# Editing a nanobody against a hemerythrin-like protein

Our target is a hemerythrin-like domain-containing protein from Pseudomonadota.

Here is its sequence: MGLVWREQLSVGNNVIDSDHRYLIEIINRVEESMAAKDRRALAAALDDLAQYSQVHFDREEKIAAAVGYAQVPNLNESHRQLFEKLGQMRSEFDAVGAEWSLEAAEHFTRFLRNWLIDHVIKEDLLMKPVLQKYSPSFDPR

And here is our starting nanobody, numbered sequentially rather than by an antibody scheme: EVQLVESGGGLVQAGGSLRLSCVASGIDISNNALAWYRQPPGNERDWVATIFRTFTNYADSVKGRFTVSRDNAKNTLYLQMNSLEPEDTATYYCWDLKNNIWGQGTLVTVSS

Co-folded model of the target and the binder:
Amino acid sequence: MGLVWREQLSVGNNVIDSDHRYLIEIINRVEESMAAKDRRALAAALDDLAQYSQVHFDREEKIAAAVGYAQVPNLNESHRQLFEKLGQMRSEFDAVGAEWSLEAAEHFTRFLRNWLIDHVIKEDLLMKPVLQKYSPSFDPR
Amino acid sequence: EVQLVESGGGLVQAGGSLRLSCVASGIDISNNALAWYRQPPGNERDWVATIFRTFTNYADSVKGRFTVSRDNAKNTLYLQMNSLEPEDTATYYCWDLKNNIWGQGTLVTVSS
Repeated sequence: MGLVWREQLSVGNNVIDSDHRYLIEIINRVEESMAAKDRRALAAALDDLAQYSQVHFDREEKIAAAVGYAQVPNLNESHRQLFEKLGQMRSEFDAVGAEWSLEAAEHFTRFLRNWLIDHVIKEDLLMKPVLQKYSPSFDPR
Repeated sequence: EVQLVESGGGLVQAGGSLRLSCVASGIDISNNALAWYRQPPGNERDWVATIFRTFTNYADSVKGRFTVSRDNAKNTLYLQMNSLEPEDTATYYCWDLKNNIWGQGTLVTVSS
């Protein structure tokens, strides 16, 4: 059973929440691909995760700036660190080789769940008080 | 090389005004988020104002007294500070989101 969106994860902005829902979907694809031992599907899902994370971080930082979130520099630095950790995880996976053990799959799955829930989403919840002053559909495009 | 340079700080009497400038080189500021922060003596750096596209936002402590603006032709960010109070005494820094860089700062001292 994969990650499931819950109301408590909402930051009160539909654009950011939609991104978080899509990141959940990608991470569930990683888990499914690992369970199926499908290395091509797994590599594609990990590529999607990295590419979408960067798009999400960019979009979120622009929203944060537009609404006057005070800690945008800290958010930007945290996003750079989170992206680096994702790359490190990818390198660890690549080093495992053609087949992976149950232990390795559980390690990567736990890493990605913590990366998304405990770091990406929880950090974004710090913006909720400022975001709540705006329409949930606010998008500075 | 991307660089931000603040200027316009100095000593001013309470109730007075100053305009700070932040000149950017190596980057076009026109489609970037830019912000002013200040560090009072012995304290942490506090957010002052942010400008991004048509959006401007201010810390509650400076609303109505400070105005952030930019001149794209001069690649310069401004902070107009009016009705200055001793509590506004700080080193003022500009910050650029795109490159995540800080300027060197300019000191503002407001005397009573």

Every structure and binding outcome here is computed, not measured.

## 1. p.Arg53Lys + p.Leu97Asn

Modeling suggests that, with p.Arg53Lys + p.Leu97Asn, the binder loses much of its affinity relative to the incumbent, our best design so far, which for now is the starting one.

In the binder's CDR2 loop, Arg53 hydrogen-bonds to the backbone of target Pro140 and Arg141, while Leu97 in CDR3 rests against target Glu61 and Asn76. Lysine lacks arginine's broad hydrogen-bonding head, and asparagine is more polar than leucine. But the mutant has no reliable placement on the target, and we can't separate the edits.

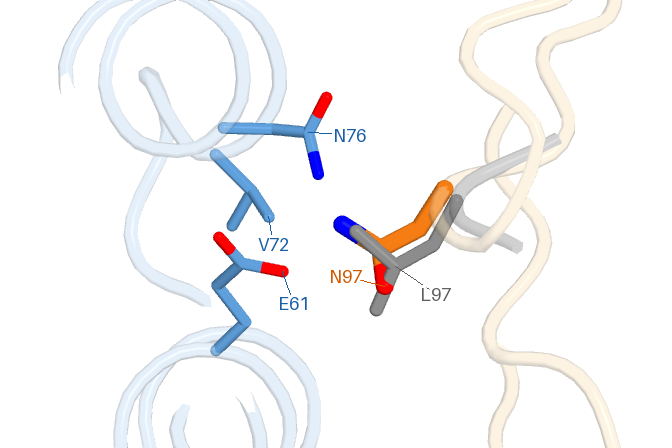
Binder edit p.Leu97Asn is laid onto the earlier pose near target Glu61, Val72 and Asn76, with the old side chain gray, the new one orange and target residues blue. Throughout, dashed lines are the polar contacts of just the one model drawn; the text goes by what most predictions agree on, which may be fewer bonds.

## 2. p.Arg53Glu

One would expect the p.Arg53Glu mutant to bind far more weakly than the incumbent.

Binder Arg53 sits close to another positive charge, target Lys62, so a charge reversal sounds attractive. Glutamate, however, can't donate hydrogen bonds to the target backbone as arginine can. That may be the cost, though we have no trustworthy structure to check.

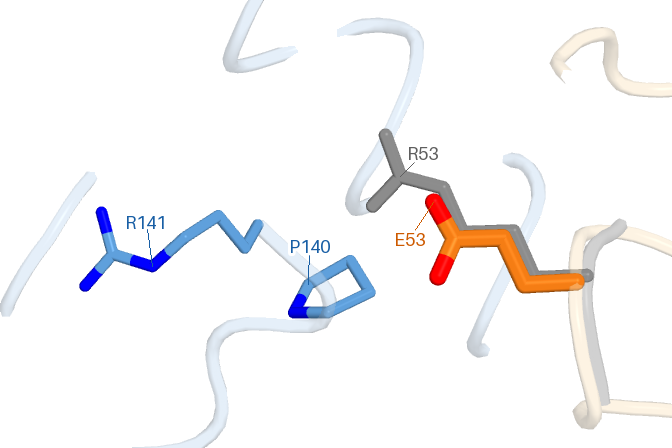
Here is p.Arg53Glu beside target Pro140 and Arg141.

## 3. p.Phe55Tyr + p.Asn57Gln + p.Asn100Ser

For p.Phe55Tyr + p.Asn57Gln + p.Asn100Ser, we'd expect binding to be much weaker than the incumbent's.

In CDR2, Phe55 lies against target Ala66, Phe138 and Pro140, and Asn57 hydrogen-bonds to the target's Tyr134 and Ala66 backbone. In CDR3, Asn100 bonds to target Asn76. Each edit looks conservative, yet the mutant finds no convincing pose, and the contacts don't tell us why.

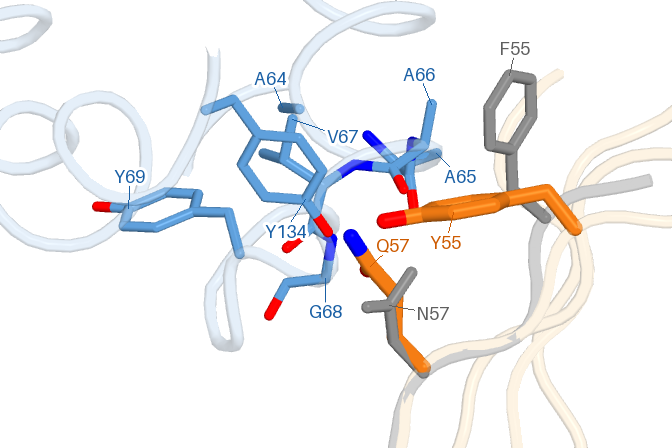
Edits p.Asn57Gln + p.Phe55Tyr are overlaid on the earlier pose, near target Ala66, Gly68 and Tyr134.

## 4. p.Ala33Arg + p.Phe52Trp + p.Asn100Tyr

Modeling suggests that p.Ala33Arg + p.Phe52Trp + p.Asn100Tyr costs the incumbent a great deal of affinity.

Ala33 in CDR1 only grazes target Ala65, while Phe52 in CDR2 nestles among target Lys62, Ala65, Ala66 and Pro140. All the new side chains are larger, including the tyrosine facing target Asn76. Crowding is plausible, but the mutant's placement is uncertain.

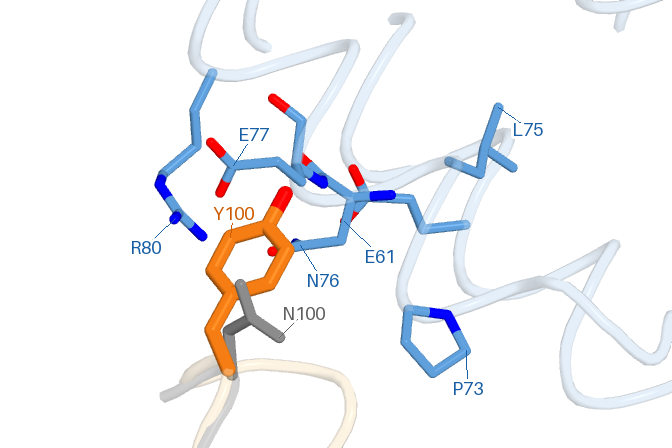
We see p.Asn100Tyr on the earlier pose, with target Pro73, Asn76 and Arg80.

## 5. p.Phe52Arg + p.Arg53Ile + p.Leu97Glu

One would expect p.Phe52Arg + p.Arg53Ile + p.Leu97Glu to bind far less tightly than the incumbent.

Without a dependable new pose, we reason from the old one. The binder's Arg52 would put positive charge near target Lys62, its Glu97 would put negative charge near target Glu61, and its Ile53 side chain can't hydrogen-bond. Any of these could contribute.

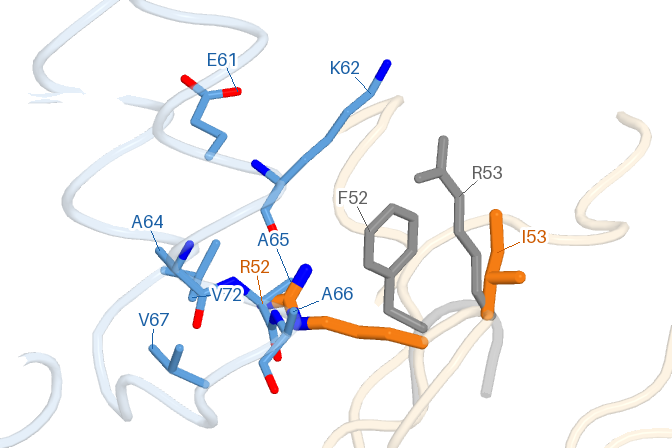
The earlier pose carries p.Phe52Arg + p.Arg53Ile beside target Glu61, Lys62, Ala65 and Ala66.

## 6. p.Phe52Tyr + p.Trp95Val

For p.Phe52Tyr + p.Trp95Val, we'd expect binding to fall far below the incumbent's.

Trp95 in CDR3 spreads its rings over target Val72 and Pro73, and valine probably can't span that distance. Binder position 52 merely gains a hydroxyl. We might suspect the missing tryptophan, but the edits come together and yield no credible complex.

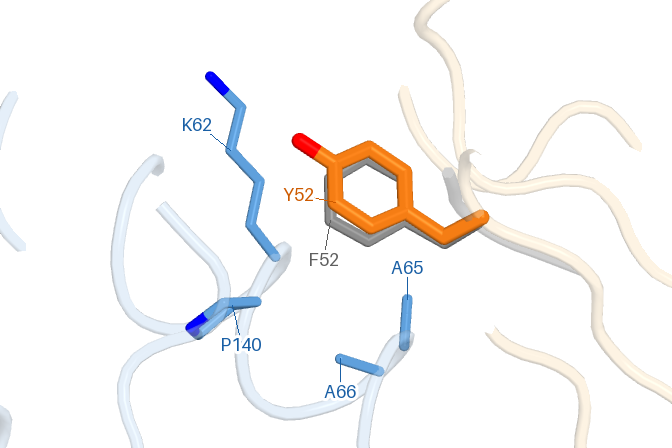
Edit p.Phe52Tyr is superimposed on the earlier pose among target Lys62, Ala65, Ala66 and Pro140.

## 7. p.Phe55Tyr + p.Leu97Asn

Modeling suggests that, upon p.Phe55Tyr + p.Leu97Asn, affinity drops sharply from the incumbent's.

Both edits make a hydrophobic binder side chain more polar, one beside target Phe138 and Pro140, the other beside target Glu61 and Asn76. Burying polar groups is costly unless they find partners. Perhaps they don't in this mutant, whose pose remains unresolved.

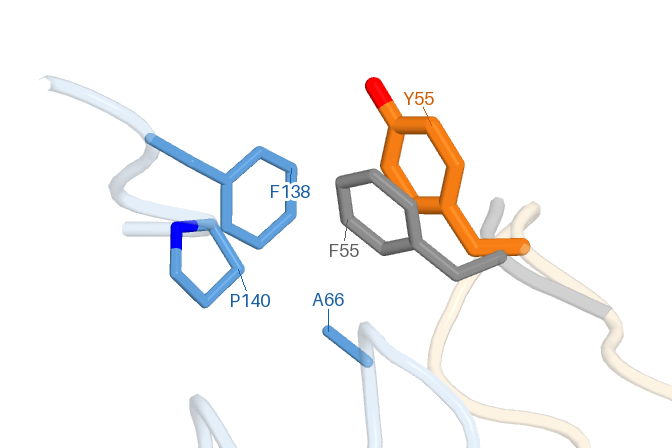
Here p.Phe55Tyr is set onto the earlier pose by target Ala66, Phe138 and Pro140.

## 8. p.Thr50Tyr

One would expect p.Thr50Tyr, compared with the incumbent, to bind much more weakly.

Thr50 in CDR2 touches target Ala65, one small side chain meeting another on the face of a helix. With tyrosine, no clear binding arrangement emerges. This edit stands alone, and the natural inference is that the ring doesn't fit.

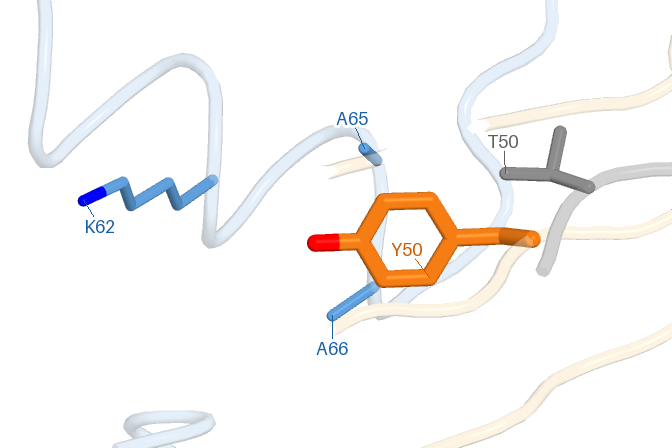
This is p.Thr50Tyr with target Lys62, Ala65 and Ala66.

## 9. p.Asn57Gln + p.Leu97Asn

For p.Asn57Gln + p.Leu97Asn, we'd expect far weaker binding than the incumbent's.

Glutamine keeps the amide that binder Asn57 offers to target Ala66 and Tyr134, but holds it one carbon farther out. Binder position 97 trades its hydrocarbon tip for an amide. Hydrogen bonds are chemically possible at both sites, but this mutant can't be placed reliably, so the loss goes unexplained.

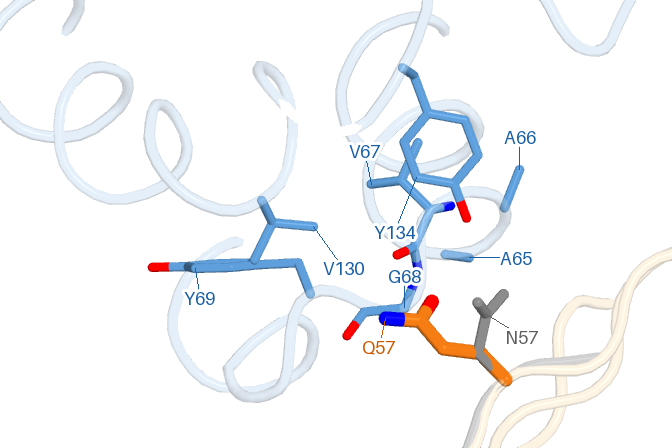
Edit p.Asn57Gln appears on the earlier pose near target Ala66, Val67, Gly68 and Tyr134.

## 10. p.Leu97Phe

Modeling suggests that, with p.Leu97Phe, the binder loses much of the incumbent's affinity.

Think about what binder Leu97 touches: target Glu61 and Asn76, both polar. Phenylalanine is bigger and more rigid, and offers neither a conventional hydrogen bond. With no firm pose to inspect, we can only infer that the ring suits this space poorly.

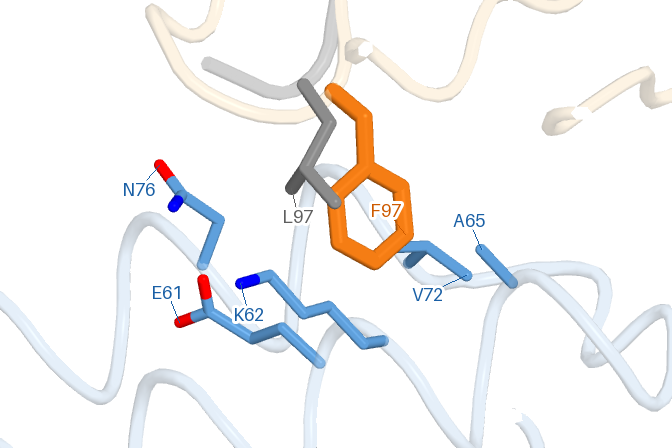
We see p.Leu97Phe laid over the earlier pose, with target Glu61, Val72 and Asn76.

## 11. p.Phe52Val + p.Asn57Asp + p.Asn100Arg

One would expect p.Phe52Val + p.Asn57Asp + p.Asn100Arg to hold the target far more weakly than the incumbent does.

The binder gives up its ring against target Lys62 and Pro140, loses its hydrogen-bond donor to the target's Ala66 backbone, and brings a long, charged side chain toward target Asn76. Each could hurt, but the complex is too uncertain to say which does.

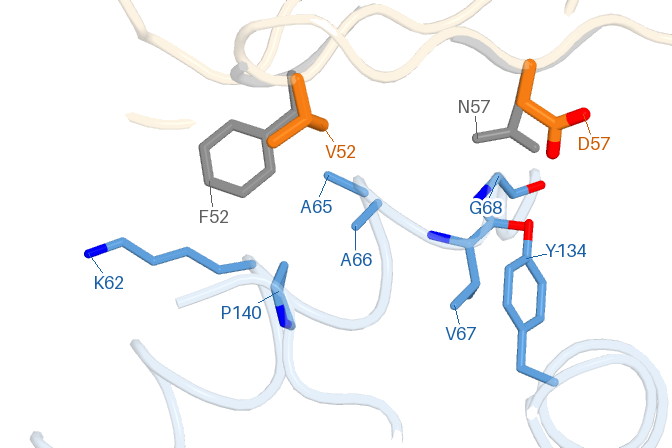
Edits p.Phe52Val + p.Asn57Asp sit on the earlier pose near target Lys62, Ala66, Tyr134 and Pro140.

## 12. p.Phe55Tyr + p.Lys98Asp

For p.Phe55Tyr + p.Lys98Asp, we'd expect binding to be stronger than the incumbent's, and both edits carry forward.

Lys98 in CDR3 has no lasting contact, whereas Asp98 forms a salt bridge with target Lys62. Binder Tyr55 keeps phenylalanine's partners. Elsewhere, binder Arg53 loses its unfavorable proximity to target Lys62 and leans on target Arg141, while binder Leu97 now touches that lysine. Binder Asn100 stops packing against target Asn76 but keeps its hydrogen bond. Better charge matching is the likeliest explanation, although no mutant tests Asp98 alone.

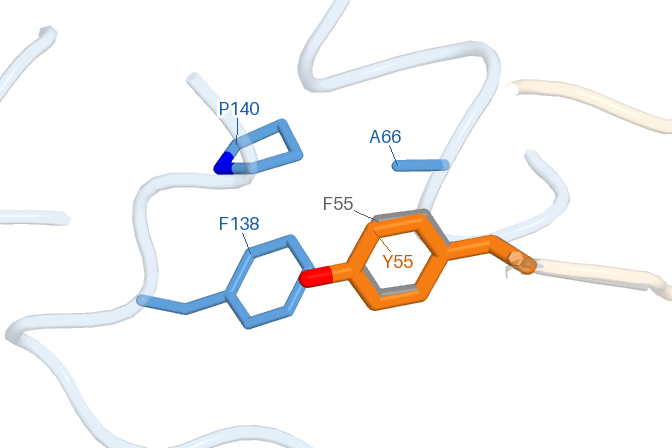
Here is p.Phe55Tyr with target Ala66, Phe138 and Pro140.

## 13. p.Asn100Ser

Modeling suggests that, upon p.Asn100Ser, the binder gains affinity, so this mutant becomes the incumbent.

Binder Ser100 hydrogen-bonds to target Asn76, just as asparagine does. The edit is isolated, so it earns the credit, but the contacts don't explain the gain. Perhaps a shorter side chain makes that bond with less strain.

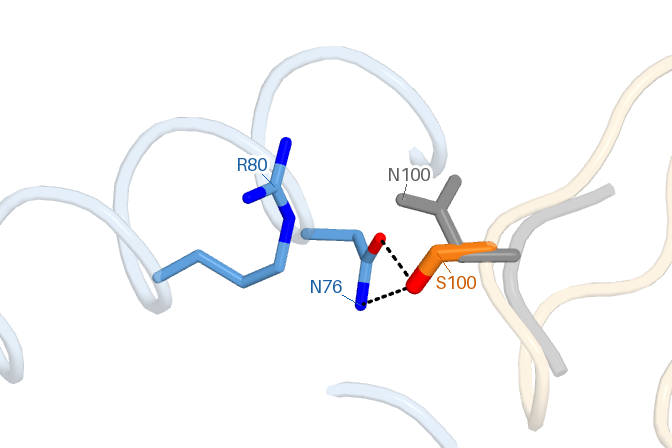
This is p.Asn100Ser beside target Asn76 and Arg80.

## 14. p.Phe52Ile + p.Arg53Asp + p.Tyr55Arg

One would expect p.Phe52Ile + p.Arg53Asp + p.Tyr55Arg to bind much more weakly than the incumbent.

This time we can inspect the mutant. Binder Ile52 keeps target Lys62 and Ala66 but misses Pro140. Binder Asp53 loses the backbone hydrogen bonds and only brushes target Arg141, and binder Arg55 lets go of target Ala66. Binder Asn57 gains a bond to the target's Val67 backbone, apparently too little to offset the thinner CDR2 contact.

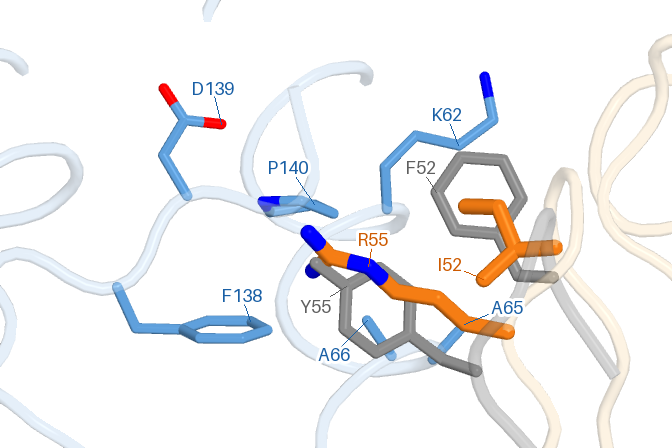
Edits p.Phe52Ile + p.Tyr55Arg appear among target Lys62, Ala66, Phe138 and Pro140.

## 15. p.Tyr55Phe + p.Asn57Tyr + p.Ser100Phe

For p.Tyr55Phe + p.Asn57Tyr + p.Ser100Phe, we'd expect binding far weaker than the incumbent's.

In this incumbent, Asn57 simply rests on target Gly68, and Ser100 bonds to target Asn76. Rings could crowd both sites, and phenylalanine can't replace serine's hydroxyl. Position 55 just reverts to its starting residue, so it seems less suspect, though we have no secure pose to confirm that.

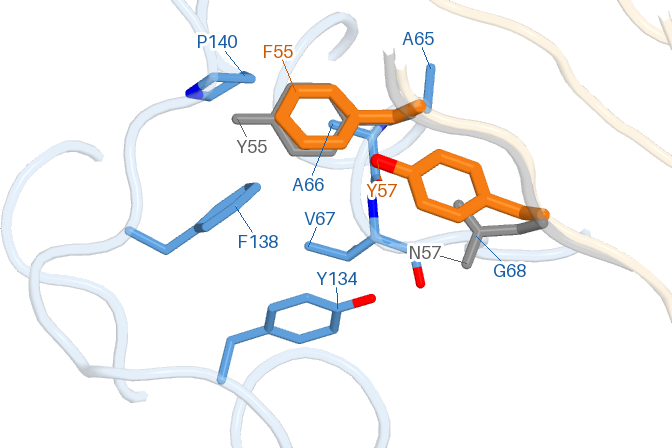
The earlier pose carries p.Asn57Tyr + p.Tyr55Phe near target Gly68, Tyr134, Phe138 and Pro140.

## 16. p.Tyr55Glu

Modeling suggests that, with p.Tyr55Glu, the binder loses affinity relative to the incumbent.

Binder Glu55 still reaches target Ala66 and Phe138, but no longer Pro140. These partners are nonpolar, so a ring probably covers them better than a flexible, charged side chain. The surviving contacts may be why the predicted loss is clear without being drastic.

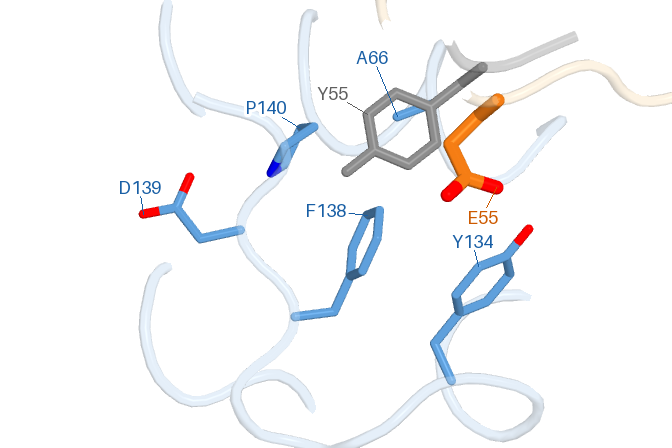
We see p.Tyr55Glu with target Ala66, Phe138, Asp139 and Pro140.

## 17. p.Asn57Asp + p.Asp98Asn

One would expect p.Asn57Asp + p.Asp98Asn to bind far less tightly than the incumbent.

Notice that the net charge is unchanged. The binder's negative charge leaves position 98, where it pairs with target Lys62, for position 57, beside uncharged target Gly68. No well-defined complex results. We infer that location matters, without knowing how the edits share the blame.

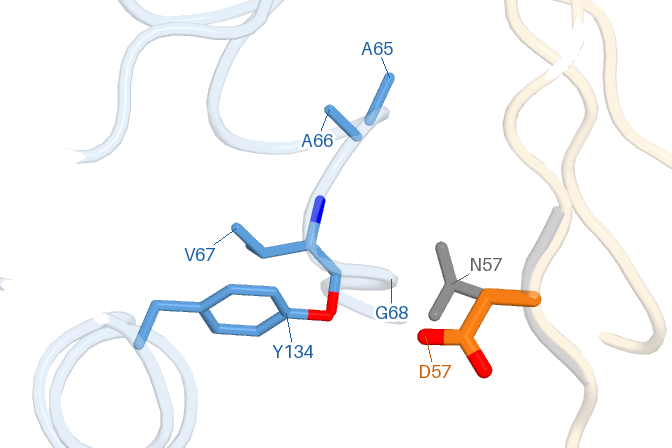
Edit p.Asn57Asp is overlaid on the earlier pose by target Ala66, Gly68 and Tyr134.

## 18. p.Phe52Tyr + p.Asn57Gln + p.Leu97Asn

For p.Phe52Tyr + p.Asn57Gln + p.Leu97Asn, we'd expect stronger binding than the incumbent's, and all three edits are kept.

Where binder Asn57 touches only target Gly68, Gln57 lies along target Ala66, Val67 and Gly68, and hydrogen-bonds to the Ala66 backbone and Tyr134. Binder Asn97 turns leucine's packing against target Glu61 and Asn76 into hydrogen bonding, including a backbone bond with Asn76, while still touching Val72 and Asn76. Binder Tyr52 keeps target Lys62 and Pro140 but leaves Ala66. Nearby, binder Ser100 gains target Arg80, and binder Trp95 loses target Val72.

The hydrogen bonds plausibly drive the gain. Yet each of these edits also appears in a losing mutant, and mutant 9 pairs Gln57 with Asn97. Their value seems to depend on Tyr52, on the edits already adopted, or on both.

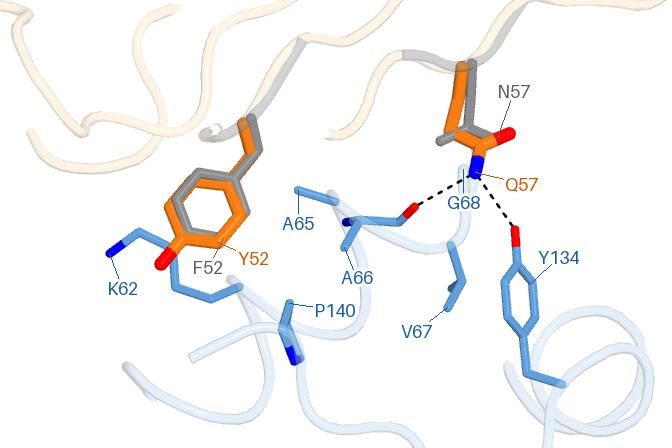
Here are p.Asn57Gln + p.Phe52Tyr with target Lys62, Ala66, Gly68, Tyr134 and Pro140.

## What this target wants

Our best design is mutant 18, predicted to bind far better than the start. It carries p.Phe52Tyr + p.Phe55Tyr + p.Asn57Gln + p.Leu97Asn + p.Lys98Asp + p.Asn100Ser.

Here is its sequence: EVQLVESGGGLVQAGGSLRLSCVASGIDISNNALAWYRQPPGNERDWVATIYRTYTQYADSVKGRFTVSRDNAKNTLYLQMNSLEPEDTATYYCWDNDNSIWGQGTLVTVSS

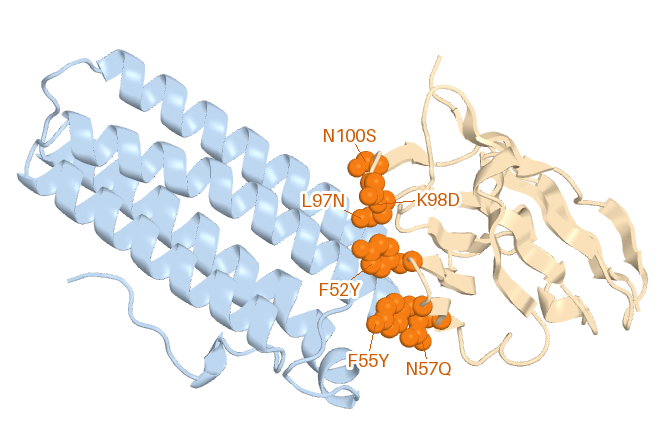
The whole final complex shows the target in pale blue and the binder in pale orange, with side chains that differ from the start as orange spheres.

The predictions favor aromatic side chains at binder positions 52 and 55, together covering target Lys62, Ala66, Phe138 and Pro140, and a small residue at 50 against target Ala65. The binder's Tyr37, Trp47, Trp95 and Trp102 meet the target stretch from Gly68 to Asn76, though none is tested alone.

They also favor well-placed polar groups on the binder: aspartate at 98 for target Lys62, serine at 100 for target Asn76 and, in this setting, amides at 57 and 97 that reach the target's Ala66 backbone, Tyr134, Glu61 and Asn76.

They disfavor rings at binder positions 50 and 97, and glutamate at 53 or 55, although Arg53 is not among the final design's contacts. Mutants that remove the ring at 52 or add bulk at 100 also fare badly, always alongside other edits. And they favor the new amides at 57 and 97 only in the full combination, so we shouldn't expect those edits to help on their own.